The target is a putative Se/S carrier protein-like domain-containing protein from Enterobacterales.

Target sequence: MNIRYLFLFHTPLGAVLLKKALAQRQIMFRVFDAPRQLTAECGVAVSFNLPHDDCFQPFLNQDVSAVYRLDNESFPVLMWRDEQ

Starting nanobody, numbered sequentially along the chain: QVQLQESGGGLVQAGGSLRLSCTTSGFTSGSLVMSWFRQAPGEEREFVGAIGLLNGNTDYADSVEGRFTISRDNAKNTFYLQMNSLKTEDTAVYYCARDREMSVSILRPSNYAVWGQGTQVTVSS

This is the structural model for those sequences.
């Protein structure tokens, strides 16, 4: 029912903004080193769960570089990438 | 002053179940998350699971997903960890912990300000 998303960032500011947005909505999140298999400009990644019916797009900010969907048994699936 | 006290630990055979309780006192309005951690001898504290204090949503470590359930009895200021299908690898001291004020970052022990004293769970084969 829940989908786990992984956000990567251009700068640490993107992570700070996302954590603030998540806290305001009382959404629990995890902070960890960006996975080595994924290219990231910032070494910090943030992951959190959303209900199946919710979209991740409202959580985007100017410093998000990419969003992946995580699955325990497969490589992360690219859902969105900043094209600038 | 906020205090946390775990109870319900003990010895159980593999495949068995236990329910841990965490009672709380003196909560401030800033708490958002209550979590369970565990620590085996010689290891660091490991995240087990968390419950959001306002919305009741839960999240669990992969190693316990599907076997452990966190719940809350709001009337009694008590949180529970229901542990089913226990394995010898679940042997540890279990702690409940309360977030740093206004924090919903759940994974690391450093995200938590208040800890209980712990309760020992031993799973025999």
């Amino acid at each position: 029912m829940n989908i786990r998303y992984l956000f990567l960032f251009h700068t640490p500011l993107g992570a700070v903004l996302l954590k603030k947005a998540l806290a305001q909505r009382q959404i629990m999140f995890r902070v960890f080193d960006a996975p080595r298999q994924l290219t990231a400009e910032c070494g910090v990644a943030v992951s959190f769960n959303l209900p199946h019916d919710d979209c991740f797009q409202p959580f985007l900010n100017q410093d998000v570089s990419a969003v992946y969907r995580l699955d325990n048994e497969s490589f992360p699936v690219l859902m969105w990438r900043d094209e600038q | 002053q906020v205090q946390l006290q775990e109870s319900g630990g003990g010895l159980v055979q593999a495949g068995g179940s236990l329910r841990l309780s965490c009672t709380t006192s003196g909560f401030t309005s800033g708490s958002l998350v209550m979590s369970w951690f565990r620590q085996a001898p010689g290891e660091e504290r490991e995240f087990v699971g968390a419950i959001g204090l306002l919305n009741g949503n839960t999240d669990y470590a992969d190693s316990v997903e599907g076997r452990f359930t966190i719940s809350r009895d709001n009337a009694k200021n008590t949180f529970y960890l229901q542990m089913n299908s226990l394995k010898t690898e679940d042997t540890a001291v279990y702690y409940c912990a309360r977030d740093r004020e206004m924090s919903v970052s759940i994974l690391r022990p450093s995200n938590y300000a208040v800890w209980g004293q712990g309760t020992q769970v031993t799973v025999s084969s």

Every structure and binding outcome here is a computed prediction, and none has been measured.

The first mutant, V33→N + N55→S + S105→A, underperforms the starting nanobody in silico. In that parent sequence, binder V33 in CDR1 rests against target M28, N55 in CDR2 hydrogen-bonds to the backbone of target Q26, and S105 in CDR3 grazes target F29 and V31. The mutant has no reliable predicted pose. A polar asparagine may suit the methionine poorly, and serine may fall short of the backbone, but their effects cannot be separated.

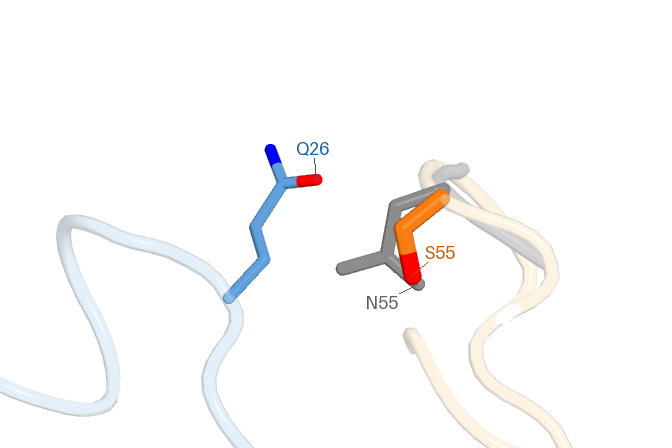
N55→S near target Q26, overlaid on the parent pose, with the old side chain gray, the new one orange and the target blue. Here and below, any dashes link polar atoms that lie close in one sampled model; the text counts only contacts that most of the models share.

I106→V, in CDR3, also underperforms the parent sequence. The binder's isoleucine lies against target M28 and R30 while its backbone hydrogen-bonds to that of target F29. Valine is one carbon smaller, and the complex is no longer modelled with confidence, perhaps because less side-chain packing supports that backbone pairing.

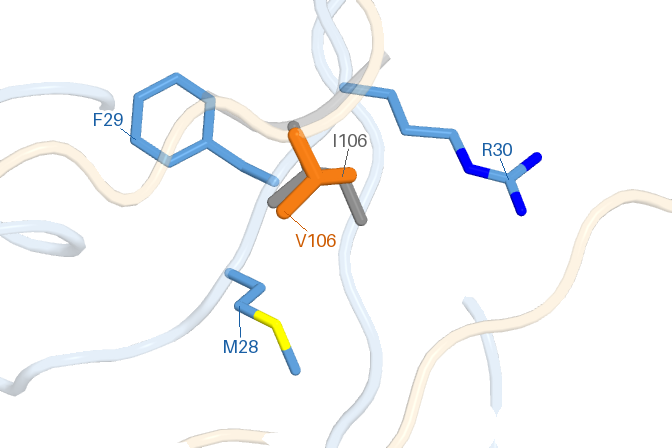
I106→V beside target M28, F29 and R30.

With N55→F, the nanobody underperforms in silico. Phenylalanine has no polar group to replace the asparagine's hydrogen bond to the backbone of target Q26. Losing that bond or accommodating the ring could explain why no dependable pose emerges.

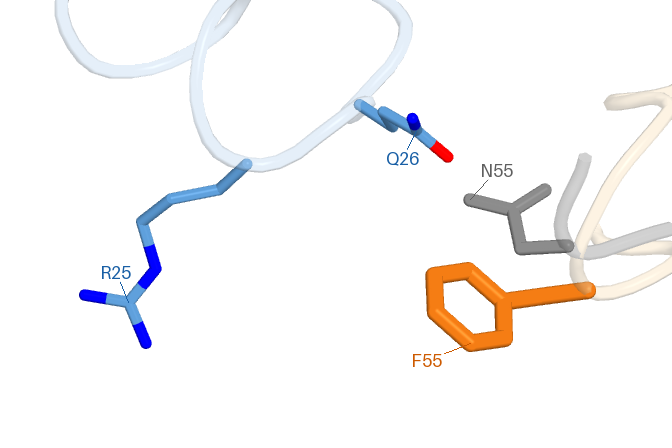
N55→F with target R25 and Q26.

G52→N + S105→M performs about level with the parent sequence. Binder G52 in CDR2 only brushes target M28, whereas asparagine packs against it and hydrogen-bonds to the backbone of target Q26. Methionine at 105 settles onto target F29 and V31, which serine hardly reaches. However, binder N55 loses its own bond to Q26, so gains and losses may cancel. Neither substitution is kept.

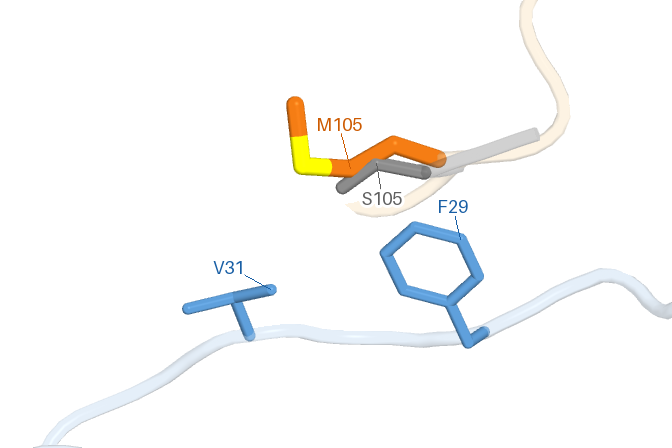
S105→M alongside target F29 and V31.

The combination N55→L + T58→L + I106→W underperforms in silico. Leucine at 55 cannot make the side-chain hydrogen bond to target Q26, and tryptophan puts a large ring where isoleucine fits against target M28 and R30. Binder T58 has only a glancing contact with M28 to lose. The mutant's placement is uncertain, and no single substitution can be blamed.

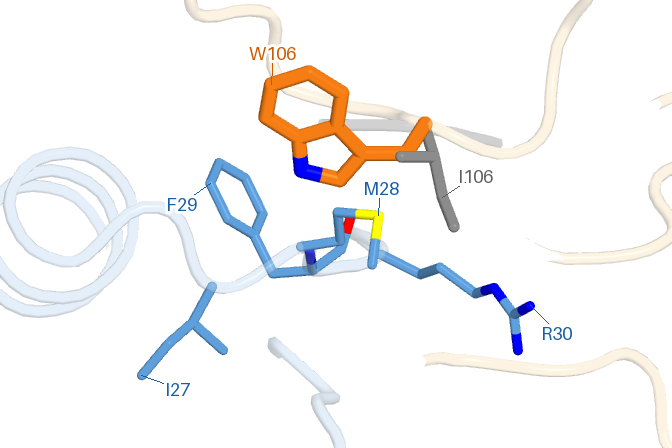
I106→W with target I27, M28, F29 and R30.

On its own, G52→Y underperforms the parent sequence. The binder's glycine sits just within reach of target M28, and the tyrosine mutant finds no convincing pose. Since asparagine is accommodated here alongside S105→M, the site may have room for a modest side chain but not an aromatic ring.

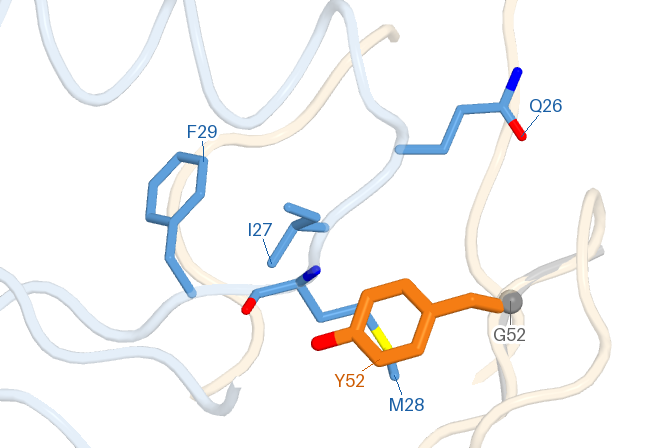
G52→Y overlaid on the parent pose, near target Q26 through F29.

G52→R likewise underperforms in silico. Arginine is more flexible than tyrosine, but it brings length and charge to a spot beside the nonpolar side chain of target M28. Crowding is again a plausible cause, although there is no trustworthy model of the new contacts.

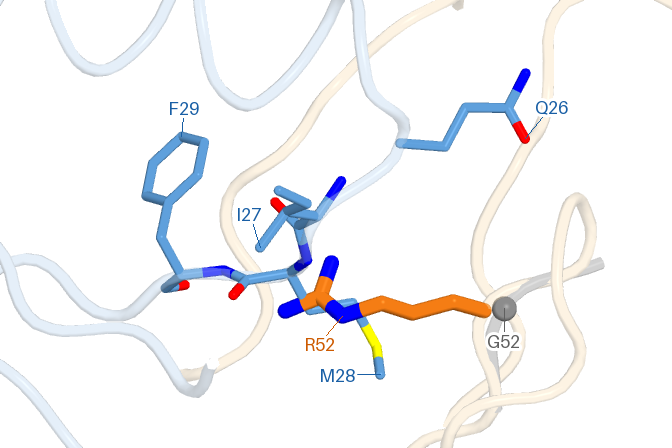
G52→R superimposed on the parent pose, with target Q26 through F29.

The mutant V33→Q + G52→R + V104→I underperforms the parent sequence. It makes the binder's contact with target M28 more polar at 33 and enlarges CDR3 residue 104, which only skims target F29. No clear pose results. Because G52→R is unfavorable alone, this says little about the other two substitutions.

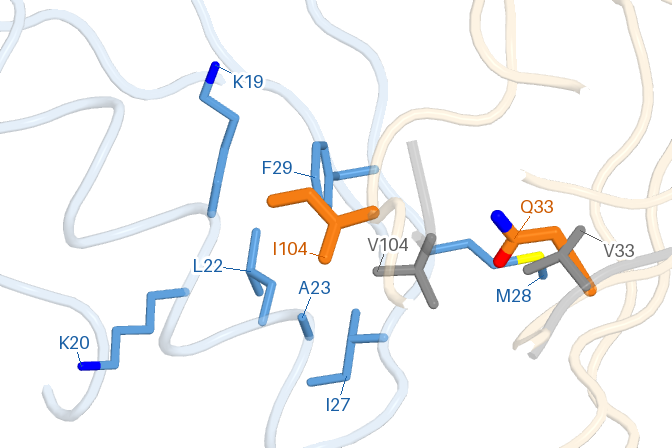
V104→I and V33→Q overlaid on the parent pose, with target residues including A23, I27, M28 and F29.

V104→S + S105→D + I106→V roughly matches the parent sequence in silico. Binder S104 now packs against target F29 and pairs with its backbone. D105 lies against target F29 and V31 and hydrogen-bonds to the V31 backbone. V106 retains the contact with target M28 and the bond to F29 but gives up packing against target R30. Since I106→V underperforms alone, its new neighbors appear to compensate. The parent sequence stays as it is.

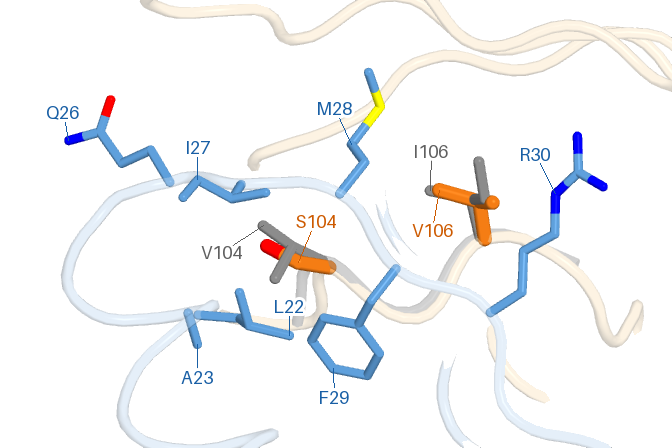
V104→S and I106→V near target L22, A23 and Q26 through R30.

Introducing S105→V yields a mutant that underperforms. Valine might seem a better partner than serine for the hydrophobic target residues F29 and V31, yet the complex cannot be placed reliably. Methionine and aspartate both fit here in combinations, so the difficulty may be valine's branching next to the backbone.

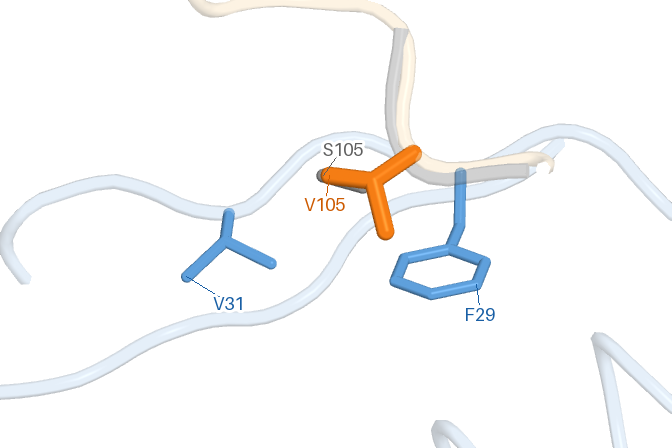
S105→V next to target F29 and V31.

I106→Y underperforms the parent sequence in silico. An aromatic ring replaces the isoleucine that nestles against target M28 and R30, and the predicted pose becomes uncertain. Together with the valine result, this suggests a site sensitive to side-chain size and shape in both directions.

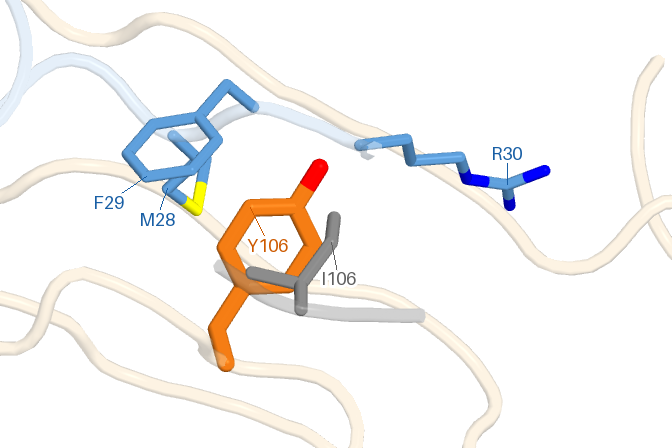
I106→Y with target M28, F29 and R30.

With V104→T, the nanobody outperforms the parent sequence in silico. Where valine scarcely meets target F29, threonine packs against target Q26, I27, M28 and F29, hydrogen-bonds to the I27 backbone and pairs its own backbone with that of F29. The two side chains are nearly the same size, but threonine has a hydroxyl in place of a methyl. That group probably satisfies the target's exposed backbone and lets CDR3 sit closer. This mutant becomes the parent sequence.

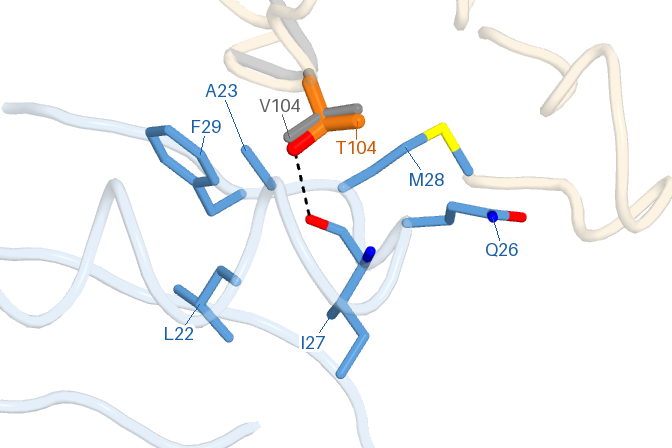
V104→T among target L22, A23 and Q26 through F29.

Against the new parent sequence, V33→Q + N55→Y + T58→R underperforms. The substitutions remove binder V33's nonpolar contact with target M28, replace the amide that bonds to the backbone of target Q26, and add a charge where T58 lightly meets M28. Any of these could contribute, and the pose is too uncertain to distinguish them.

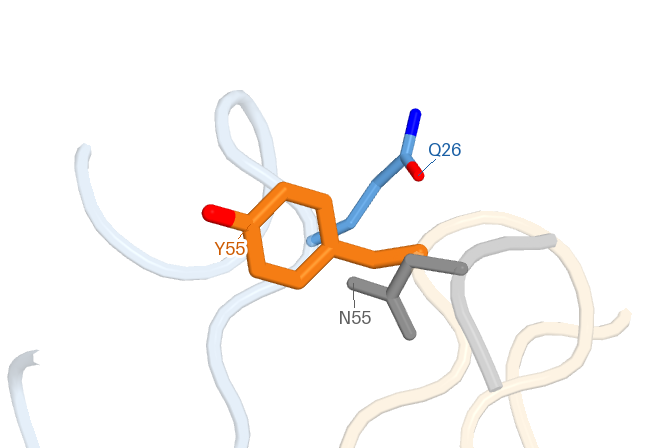
N55→Y laid over the parent pose, beside target Q26.

D59→L + T104→W + S105→E underperforms by a wide margin in silico. Binder D59 in CDR2 forms salt bridges with target R4 and R30 and a hydrogen bond to target N49, none of which a leucine side chain can supply. Tryptophan replaces the snug T104 and its hydroxyl, while glutamate replaces a serine now resting on target F29. No credible pose remains. Lost charge pairing and crowding are both reasonable explanations, though neither is tested alone.

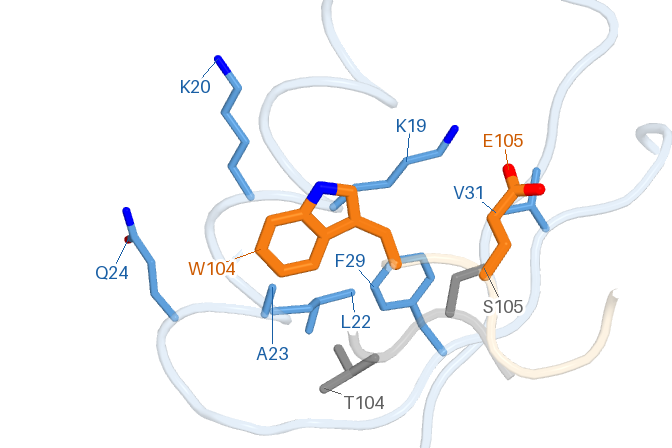
T104→W and S105→E overlaid on the parent pose, with target residues including L22, A23, F29 and V31.

The single substitution G52→F heavily underperforms the parent sequence. Glycine's faint contact with target M28 gives way to a complex with no settled arrangement. Phenylalanine is neither charged nor polar, so bulk is the likeliest problem it shares with tyrosine and arginine at this position.

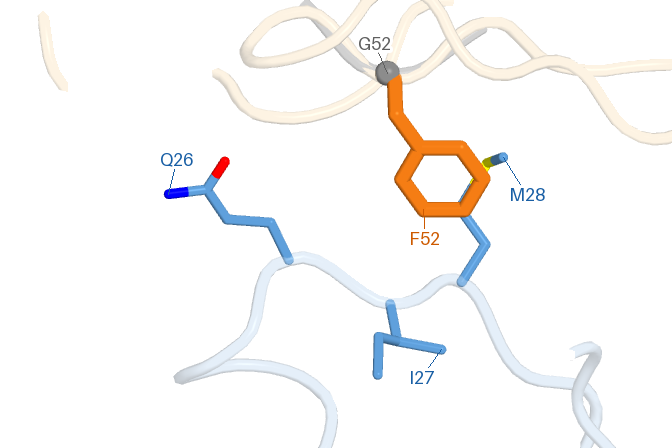
G52→F placed on the parent pose, near target Q26, I27 and M28.

L54→S + N57→M + T104→M outperforms in silico and is carried forward. In CDR2, S54 hydrogen-bonds to target Q26, against which leucine only packs. M57 reaches target N2, N49, L50 and P51, whereas asparagine just brushes target M28. M104 loses threonine's bond to target I27 but preserves the backbone pairing with F29 and extends its packing to A23 in the target helix. Elsewhere, binder L32 and A50 gain contacts with target Q26 and M28, respectively, and binder N55 loses its bond to Q26. The credit belongs to the combination.

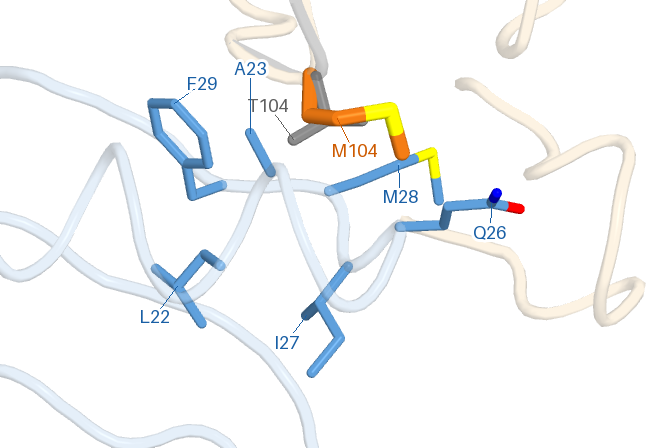
T104→M with target L22, A23 and Q26 through F29.

From this parent sequence, S54→L + M104→T + S105→D underperforms sharply. It removes binder S54's hydrogen bond to target Q26 and M104's reach toward target A23, and places a charge beside target F29. The resulting pose is unreliable. Each incoming residue is accommodated in an earlier design, so the contacts do not readily explain so large a drop.

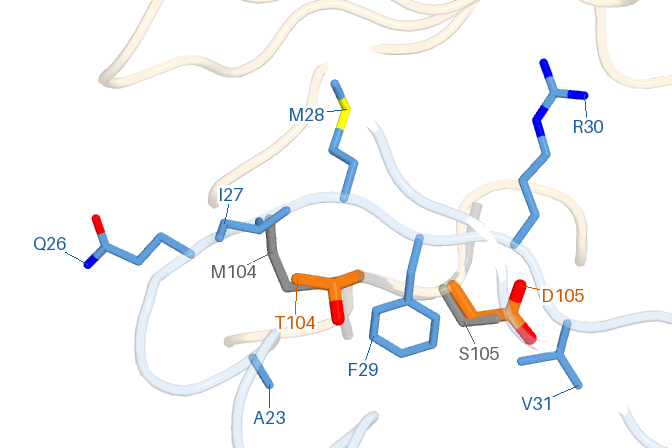
M104→T and S105→D near target A23 and Q26 through V31.

The pair M104→T + S105→E outperforms the parent sequence in silico and replaces it. Threonine gives up packing against target A23 and M28 but restores the hydrogen bond to the I27 backbone, still pairing with F29. Glutamate extends position 105's contact from target F29 to V31 as well, probably through the nonpolar stem of its side chain. Binder A50 loses its contact with M28. This design differs from the preceding mutant only at 54 and 105, suggesting that T104 alone does not account for that drop.

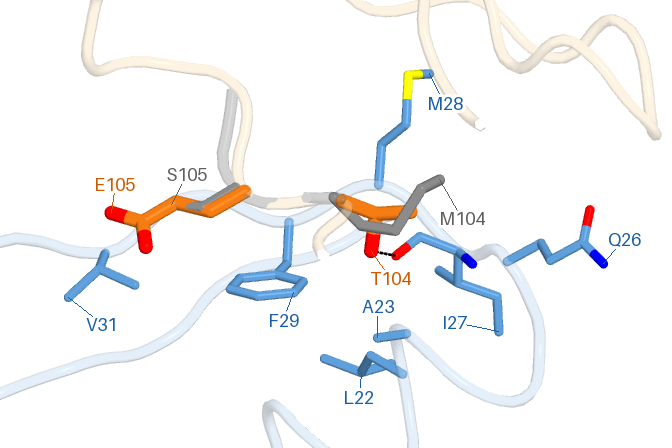
M104→T and S105→E with target residues including A23, I27, F29 and V31.

M57→N + D99→N + E105→D outperforms in silico, and all three substitutions are kept. Binder residue 57 leaves target N49 and P51 and returns to grazing M28. D105 touches target F29 but no longer V31, while binder T104 regains packing against M28. Residue 99 in CDR3 has no consistent target contact before or after. These contacts do not explain the gain well; removing the charge at 99 might affect the loop's shape, but that is conjecture.

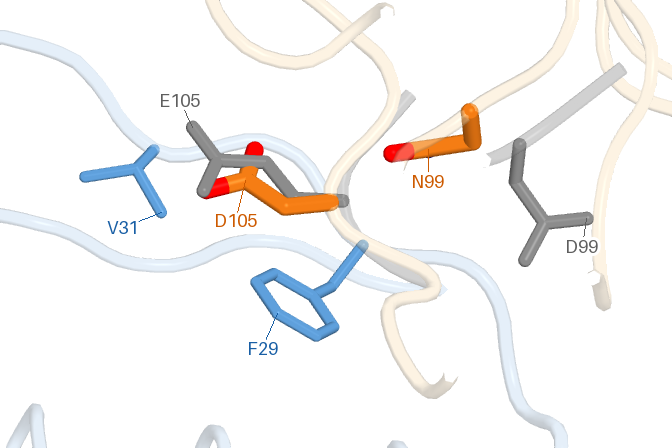
E105→D and D99→N, shown with target F29 and V31.

This mutant is the best design overall. It differs from the start by L54→S + D99→N + V104→T + S105→D, far outperforms it in silico and has a confidently predicted interface.

Final sequence: QVQLQESGGGLVQAGGSLRLSCTTSGFTSGSLVMSWFRQAPGEEREFVGAIGLSNGNTDYADSVEGRFTISRDNAKNTFYLQMNSLKTEDTAVYYCARNREMSTDILRPSNYAVWGQGTQVTVSS

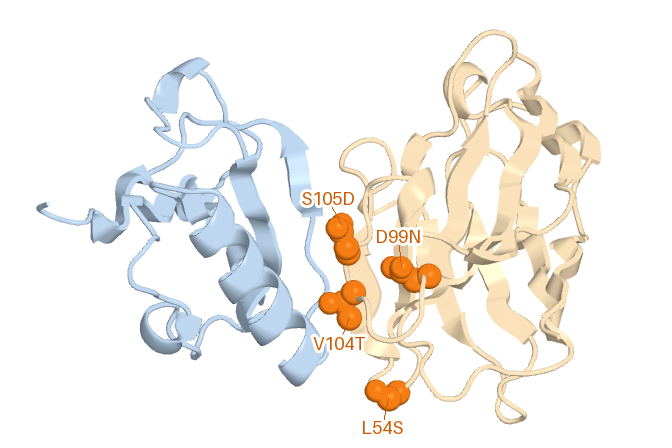
The whole final complex, with the target pale blue, the binder pale orange and side chains that differ from the start as orange spheres.

The predictions favor a binder that lays CDR3 along the target's Q26–F29 loop and the strand that follows, with binder residues 104 and 106 both pairing with the backbone of target F29. Threonine is best supported at 104, where it also bonds to target I27, although methionine and serine fit in combinations. Position 106 favors isoleucine against target M28 and R30, with binder L107 also leaning on R30. Position 105 can take aspartate or glutamate beside target F29, depending on the surrounding sequence.

Around this core, the favored binder has nonpolar L32 and V33 against target Q26 and M28, respectively, and small polar S54 and N55 hydrogen-bonding to Q26. An acidic residue at binder position 59 pairs with target R4 and R30, and the backbone of framework Y60 also bonds to R30. The predictions disfavor bulky side chains at binder position 52, phenylalanine at 55, valine at 105, and either tyrosine or an uncompensated valine at 106. Polar residues at 33, leucine at 59 and tryptophan at 104 also look unfavorable, though that evidence comes only from combined substitutions.